A tyrosine in a proline-rich loop is the landmark of this site, lying between an exposed β-strand and a short helix. The target is a TonB C-terminal domain-containing protein from Bowmanella, possibly a single domain of it, and the binder is a 74-residue minibinder.

Target sequence: MRAVLLCALMGLSACQSTTELAPEQDNGLPYLDLTAEQSLKPESPYWQISKHTYPSYPVSAAKDGLSGCVKLAFGINTQGQPEGYKVVASYPPGVFDQKAAQALSQWRWGPGANNSQRQPVFTQTQLDFMVEGAKNLAEAEENCGYQHNRRF

Starting design: QHLVYLSREMMELLKELSDYMVELYLNYMKFYRNHGGGRAERAMRRLMARMSPSFREDLERLMRLFEREFYRRR

This is the structural model for those sequences.
């Protein structure tokens, strides 16, 4: 794991290796890889969020008027806790990553309707960071695909 | 889905302030969202009681801006 991460830190776009995010098993159960799907829905049969925290905005990004996003892949272990993470994509590169990961570390899930055995999963989600009138607004919208049904 | 938002008016005011003030305000927003407005305001007012009048005035203005945008966008 750490040797692979060192290679990734040297500028590789090797975010496709999601099976190396966390241990292969938890409590004898192998992780089920759901990273090809969208984020878990609120009615997911596997895990439903029970504690959510918002990230803080990075100070320099707020003062510089930068919008962006981070897509994280991560595990949910048998205890409903986040296990590892990998930045699958971020815009601007590196700007919002740490704040997104800090928020993720505090999230908790309860088992979904058909998950009494607490099946651990790999999943992903996107965290968005928006300032109105951002100086990089066009690029941020293009890279992040912000939801259009919000009245900005 | 997980959005942290700053209005243009908030951003313009933040540009005039020190990084410490900005960080304090951004943490207030985070706390407000995560733990509720009553707890957030009480915690911030305790900190403000130990600050200079001008510093408190800037924070109060930022708190009012955040609350207006928070309820306008819900």
């Amino acid at each position: 794991m750490r040797a692979v991460l060192l290679c990734a830190l040297m500028g590789l776009s090797a975010c496709q290796s999601t099976t190396e995010l966390a241990p292969e098993q938890d409590n004898g159960l192998p992780y089920l890889d759901l990273t090809a799907e969208q984020s878990l829905k609120p009615e997911s049969p596997y895990w439903q969020i029970s504690k959510h925290t918002y990230p803080s905005y990075p100070v320099s990004a707020a003062k510089d008027g930068l919008s962006g996003c981070v897509k994280l892949a991560f595990g949910i272990n048998t205890q409903g806790q986040p296990e590892g993470y990998k930045v699958v994509a971020s815009y601007p590169p590196g700007v919002f990553d740490q704040k997104a990961a800090q928020a993720l570390s505090q999230w908790r899930w309860g088992p979904g309707a058909n998950n009494s055995q607490r099946q651990p999963v790999f999943t992903q989600t996107q965290l968005d960071f928006m300032v109105e009138g951002a100086k990089n607004l066009a690029e941020a919208e293009e890279n992040c695909g912000y939801q259009h049904n919000r009245r900005f | 889905q997980h959005l942290v938002y700053l209005s243009r008016e908030m951003m313009e005011l933040l540009k005039e302030l020190s990084d410490y003030m900005v960080e304090l305000y951004l943490n207030y927003m985070k706390f407000y969202r995560n733990h509720g407005g009553g707890r957030a305001e009480r915690a911030m007012r305790r900190l403000m009681a130990r600050m200079s009048p001008s510093f408190r005035e800037d924070l109060e203005r930022l708190m009012r801006l955040f609350e207006r945008e928070f309820y306008r966008r819900r």

The structures and binding effects described here all come from computation, and none has been measured.

The landmark is target Y57. In the starting model, binder residues 2 to 6 pair through backbone hydrogen bonds with the target's D128 to E132 stretch, while the binder's second helix follows the target from T53 to K63. Each candidate is made from the best design so far and compared with it.

## Candidate 1: positions 26 and 34

L26W+N34S is predicted to be deleterious. Binder L26 rests against target Y57 and V59, while binder N34 touches T53 and Y54 and hydrogen-bonds to the Y54 backbone. The variant cannot be placed reliably. Tryptophan may be too bulky, but this pair does not separate the edits.

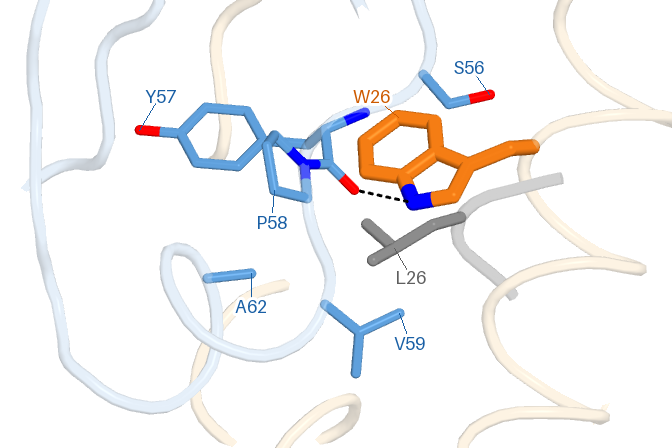
L26W near target Y57, V59 and A62, with the old side chain in gray, the new one in orange and target residues in blue. Only one of the repeated predictions is pictured each time, with dashes for its possible hydrogen bonds; only those that persist from model to model count as bonds in the text.

## Candidate 2: position 6

With L6V, predicted affinity decreases. Binder L6, on the pairing strand, fits among target Y57, A62 and V131. The variant has no dependable pose; valine, one carbon shorter, plausibly underfills this hydrophobic patch.

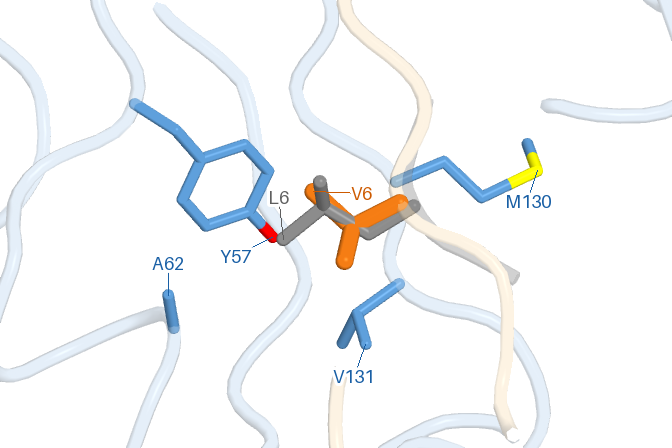
L6V beside target Y57, A62 and V131.

## Candidate 3: position 1

Q1M is predicted to be neutral. The binder's terminal glutamine hydrogen-bonds to target S39, T125 and the Q126 backbone, whereas methionine finds no lasting partner. Binder R73 also loses its bonds to the backbone of target R151 and F152. These links at the chain ends seem to contribute little.

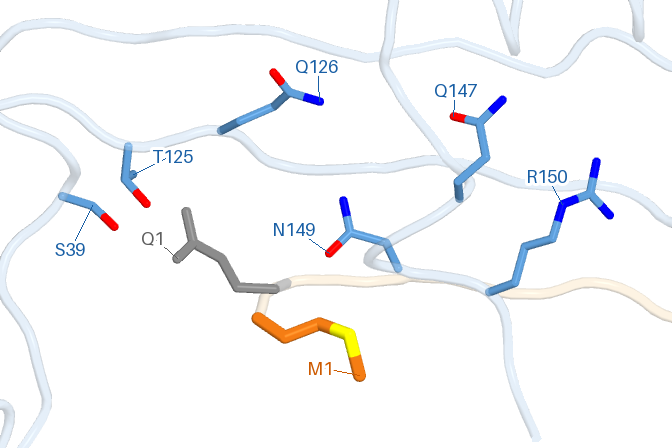
Q1M with target S39, T125 and Q126.

## Candidate 4: position 3

L3V leaves predicted affinity essentially unchanged. On the binder strand, valine keeps leucine's contacts with target D128 and M130 and exchanges R150 for R151. Unlike position 6, this position appears to tolerate the shorter side chain.

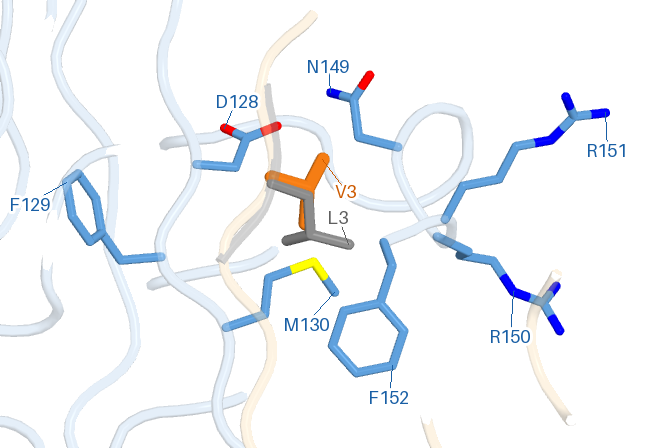
L3V against target D128, M130, R150 and R151.

## Candidate 5: positions 2, 6 and 26

H2N+L6V+L26S is a poorer predicted binder. Binder H2 hydrogen-bonds to target H52 and lies against W107 and L127, but the variant's own contacts are uncertain. L6V is already unfavorable alone, and serine removes most of the nonpolar surface at position 26, so little can be learned about H2N.

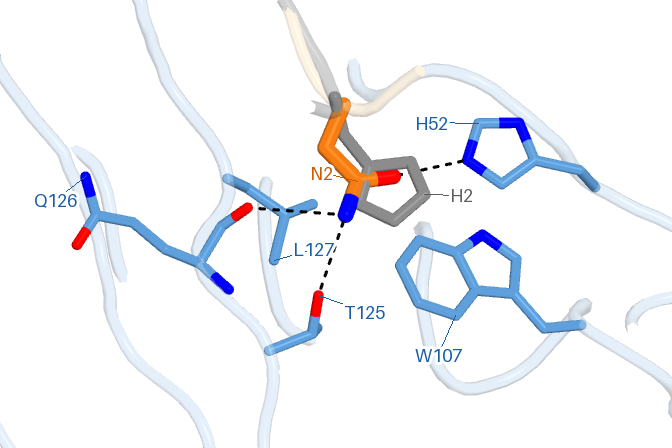
H2N among target H52, W107 and L127.

## Candidate 6: position 19

D19W is predicted to be neutral. In the binder's second helix, aspartate touches target V59 and forms a salt bridge with K63; tryptophan gives up the bridge and lies on V59 and S60. Either the new packing compensates or the bridge is worth little.

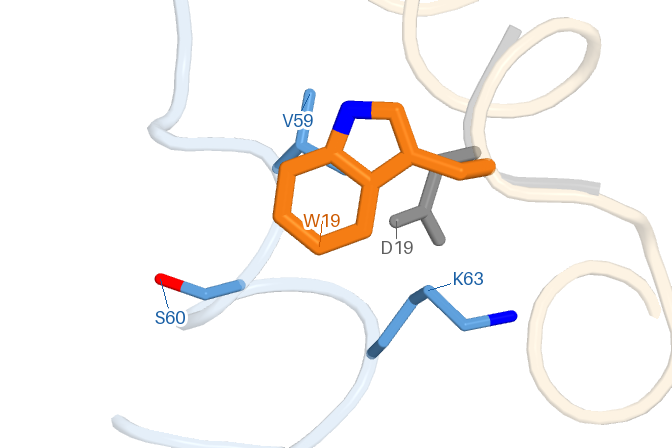
D19W with target V59, S60 and K63.

## Candidate 7: positions 6, 15 and 23

Predicted affinity decreases with L6F+K15R+E23K. Binder K15 only grazes target K63, and binder E23 touches V59. No trustworthy pose emerges. Phenylalanine might crowd the patch beside target Y57, or the added positive charge might be unwelcome near K63, but neither effect is isolated.

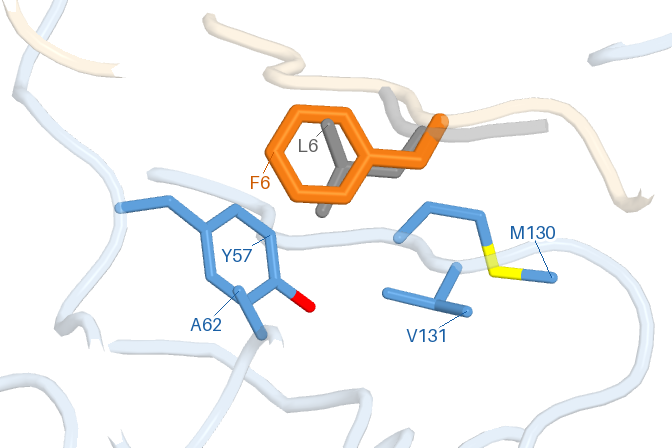
L6F beside target Y57, A62 and V131.

## Candidate 8: positions 1, 26 and 33

Q1R+L26F+R33M makes no clear difference to predicted affinity. Binder R1 trades glutamine's partners for the backbone of target C144, and binder M33 touches Y54 as arginine did. Binder F26 keeps Y57 and V59 and reaches A62, which binder L6 releases. Binder K30 loses S56 and N34 its backbone bond, so gains and losses may cancel.

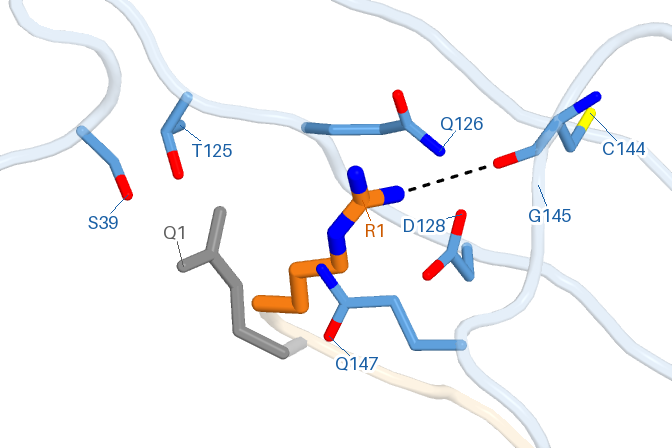
Q1R with target S39, T125, Q126 and C144.

## Candidate 9: position 26

L26E is predicted to be deleterious. The model no longer settles on a binding pose. Glutamate would put a charge where binder L26 covers target Y57 and V59, and the likely cost is stripping water from a carboxylate on a nonpolar surface.

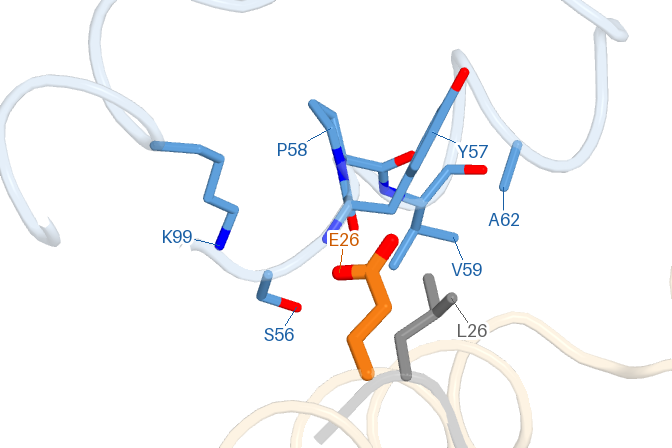
L26E, laid onto the earlier design's pose, near target Y57, V59 and A62.

## Candidate 10: positions 22, 30 and 34

V22L+K30Q+N34M is a poorer predicted binder. All three edits lie on the second helix, where V22 meets target V59 and K63, K30 meets P55 and S56, and N34 bonds to the Y54 backbone. Methionine's side chain cannot replace that bond, and leucine needs more room, but without a reliable pose the cause stays open.

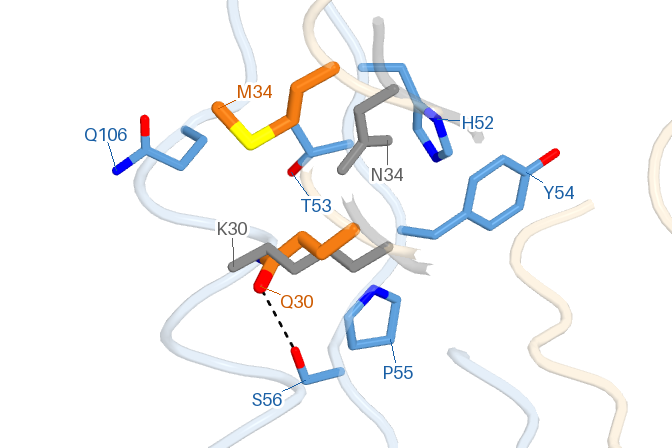
K30Q+N34M along target T53, Y54, P55 and S56.

## Candidate 11: position 34

N34S alone is predicted to be neutral. Binder S34 no longer packs against target Y54, yet keeps the hydrogen bond to its backbone and the contact with T53. A small polar residue seems sufficient, which points to L26W as the likelier problem in candidate 1.

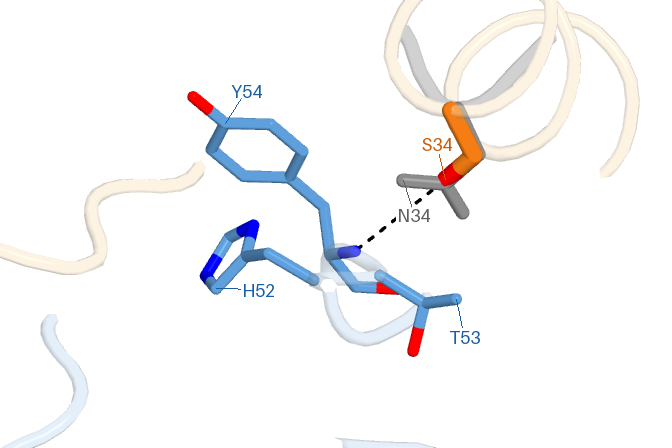
N34S beside target T53 and Y54.

## Candidate 12: position 15

For K15M, predicted affinity holds steady. Methionine, in the binder's first helix, settles against target K63, which lysine hardly reaches. Removing a like charge and adding this contact bring no evident benefit, and the starting design remains the best design so far.

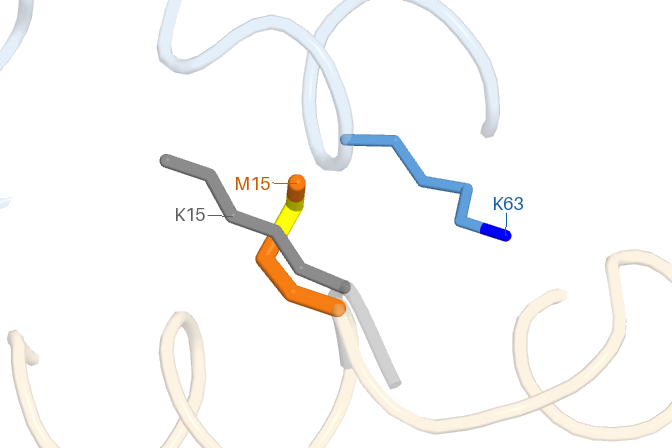
K15M next to target K63.

## Candidate 13: position 6

L6I is predicted to be beneficial and is carried forward. Binder I6 keeps target Y57 and V131 and the backbone pairing with M130 and E132, but loses A62, so the contacts do not explain the gain. Isoleucine may succeed by combining leucine's volume, which valine lacks, with a β-branched shape that favors strands.

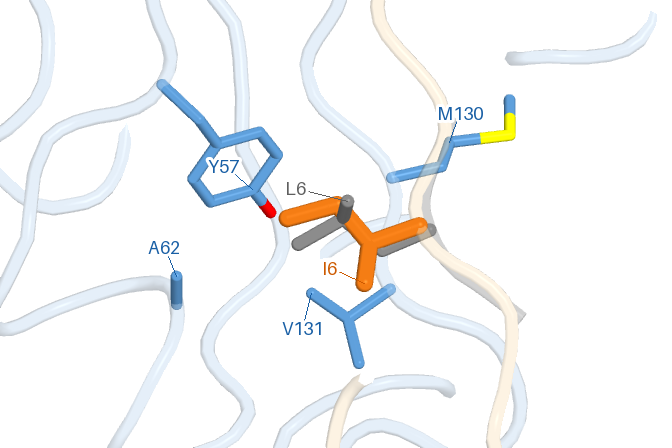
L6I among target Y57, A62, M130 and V131.

## Candidate 14: position 6

With I6K, predicted affinity decreases sharply. The variant yields no credible pose. Lysine would bring a flexible, charged side chain between target Y57 and V131, probably sacrificing the hydrophobic packing that supports the binder strand. I6 stays.

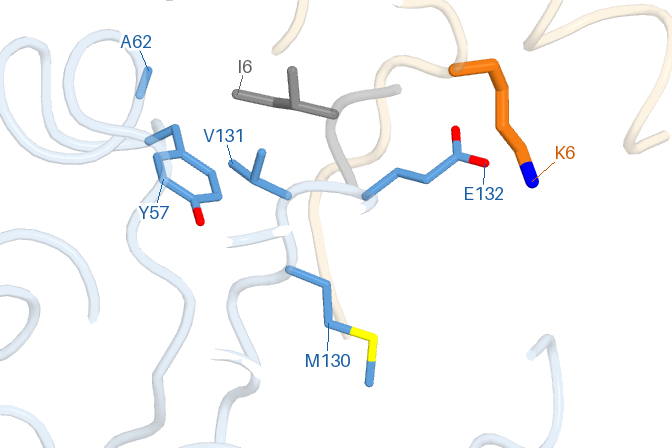
I6K, laid onto the earlier design's pose, near target Y57, A62 and V131.

## Candidate 15: position 5

Y5I is a poorer predicted binder. Binder Y5 spreads over target M130, E132 and F152 and hydrogen-bonds to E132; isoleucine only brushes them. A new salt bridge from binder R73 to E132 does not rescue the design. Tyrosine's reach and hydroxyl appear to matter more here than β-branching.

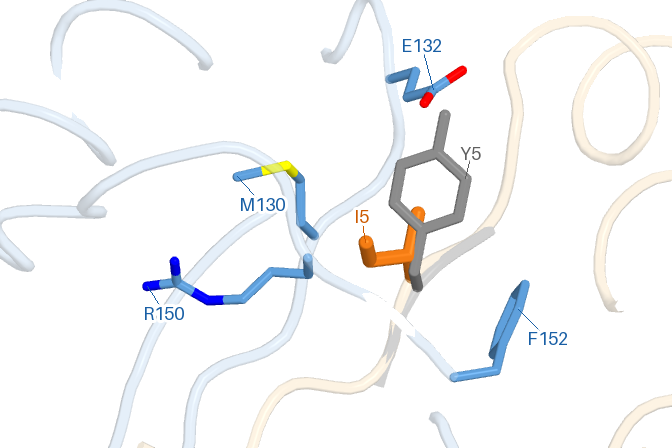
Y5I facing target M130, E132 and F152.

## Candidate 16: position 22

Predicted affinity increases with V22A, which joins L6I in the best design so far. Binder V22 presses on target V59 and K63, whereas alanine scarcely meets them, and no contact is gained elsewhere. Alanine's greater helix propensity, or relief of crowding, could account for the improvement.

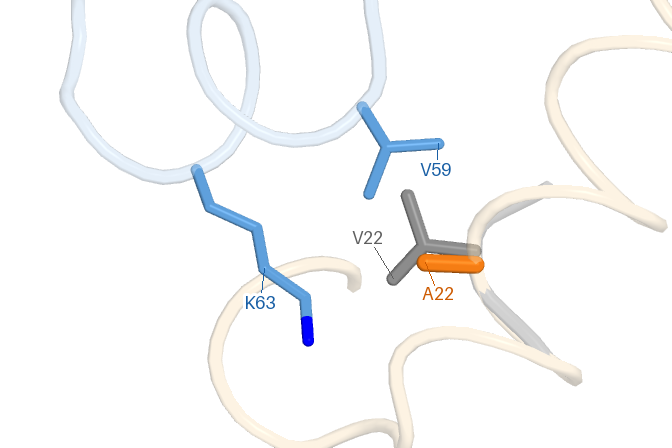
V22A opposite target V59 and K63.

## Candidate 17: positions 2 and 30

H2N+K30A is a better predicted binder, and both edits are kept. Binder N2 preserves histidine's hydrogen bonds to target H52 and, in the current model, T125. It still touches W107 and L127 and adds a bond to the Q126 backbone. Binder A30 gives up P55 but keeps S56, which now bonds to the backbone of binder L26. Either edit could be responsible.

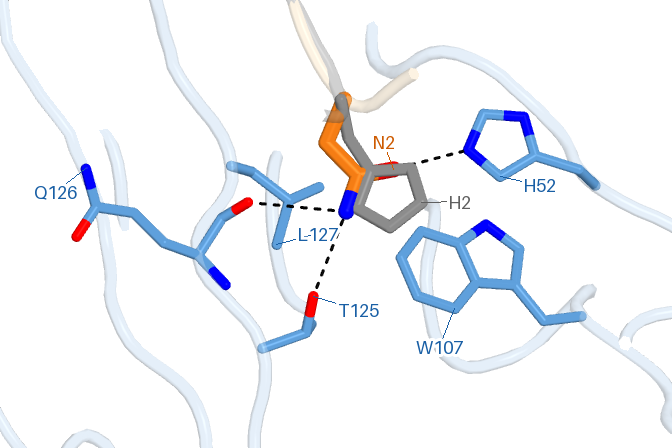
H2N with target H52, W107, T125, Q126 and L127.

## Candidate 18: positions 11, 33 and 34

M11L+R33L+N34S is predicted to be beneficial and is retained. Binder L11 touches target V131 as methionine did, and S34 preserves the bond to the Y54 backbone. Binder L33 keeps Y54 and adds F152, which also gains binder F66 and F70 as neighbors. This hydrophobic cluster is a plausible source of the gain, although no single edit can be credited.

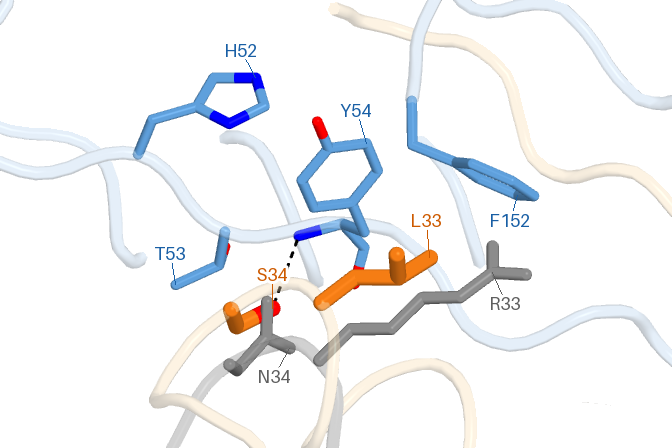
R33L+N34S near target T53, Y54 and F152.

## The final design and the site's preferences

The overall best is candidate 18, carrying H2N+L6I+M11L+V22A+K30A+R33L+N34S. It is a far better predicted binder than the starting design, and its interface is modelled with confidence.

Final design: QNLVYISREMLELLKELSDYMAELYLNYMAFYLSHGGGRAERAMRRLMARMSPSFREDLERLMRLFEREFYRRR

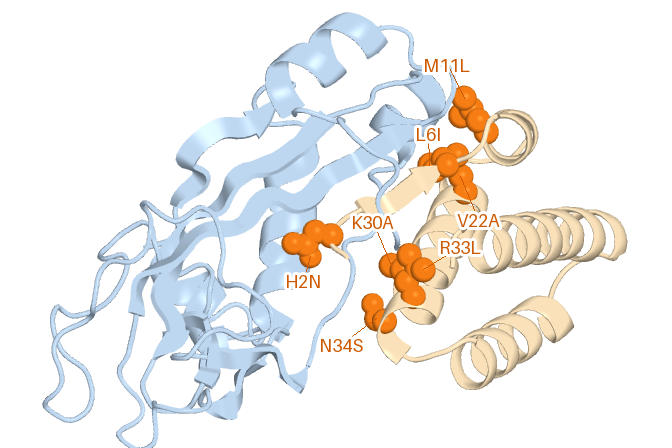
The final complex, with the target in pale blue, the binder in pale orange and side chains that differ from the start as orange spheres.

The predictions favor a binder strand paired with target D128, M130 and E132, with hydrophobic side chains gathered around target Y57. Binder position 6 does best with isoleucine against Y57 and V131, and position 5 prefers tyrosine to isoleucine over M130, E132 and F152. Position 26 suits leucine on Y57 and V59, with phenylalanine tolerated in one combination.

Along the second helix, the models favor alanine at 22 and accept a small hydrogen-bonding residue at 34. Asparagine at 2, leucine at 11, alanine at 30 and leucine at 33 are supported only in combinations. Positions 1, 3, 15 and 19 tolerate the changes tried. The edits to avoid, by these predictions, are lysine or valine at 6, isoleucine at 5, and glutamate or probably tryptophan at 26.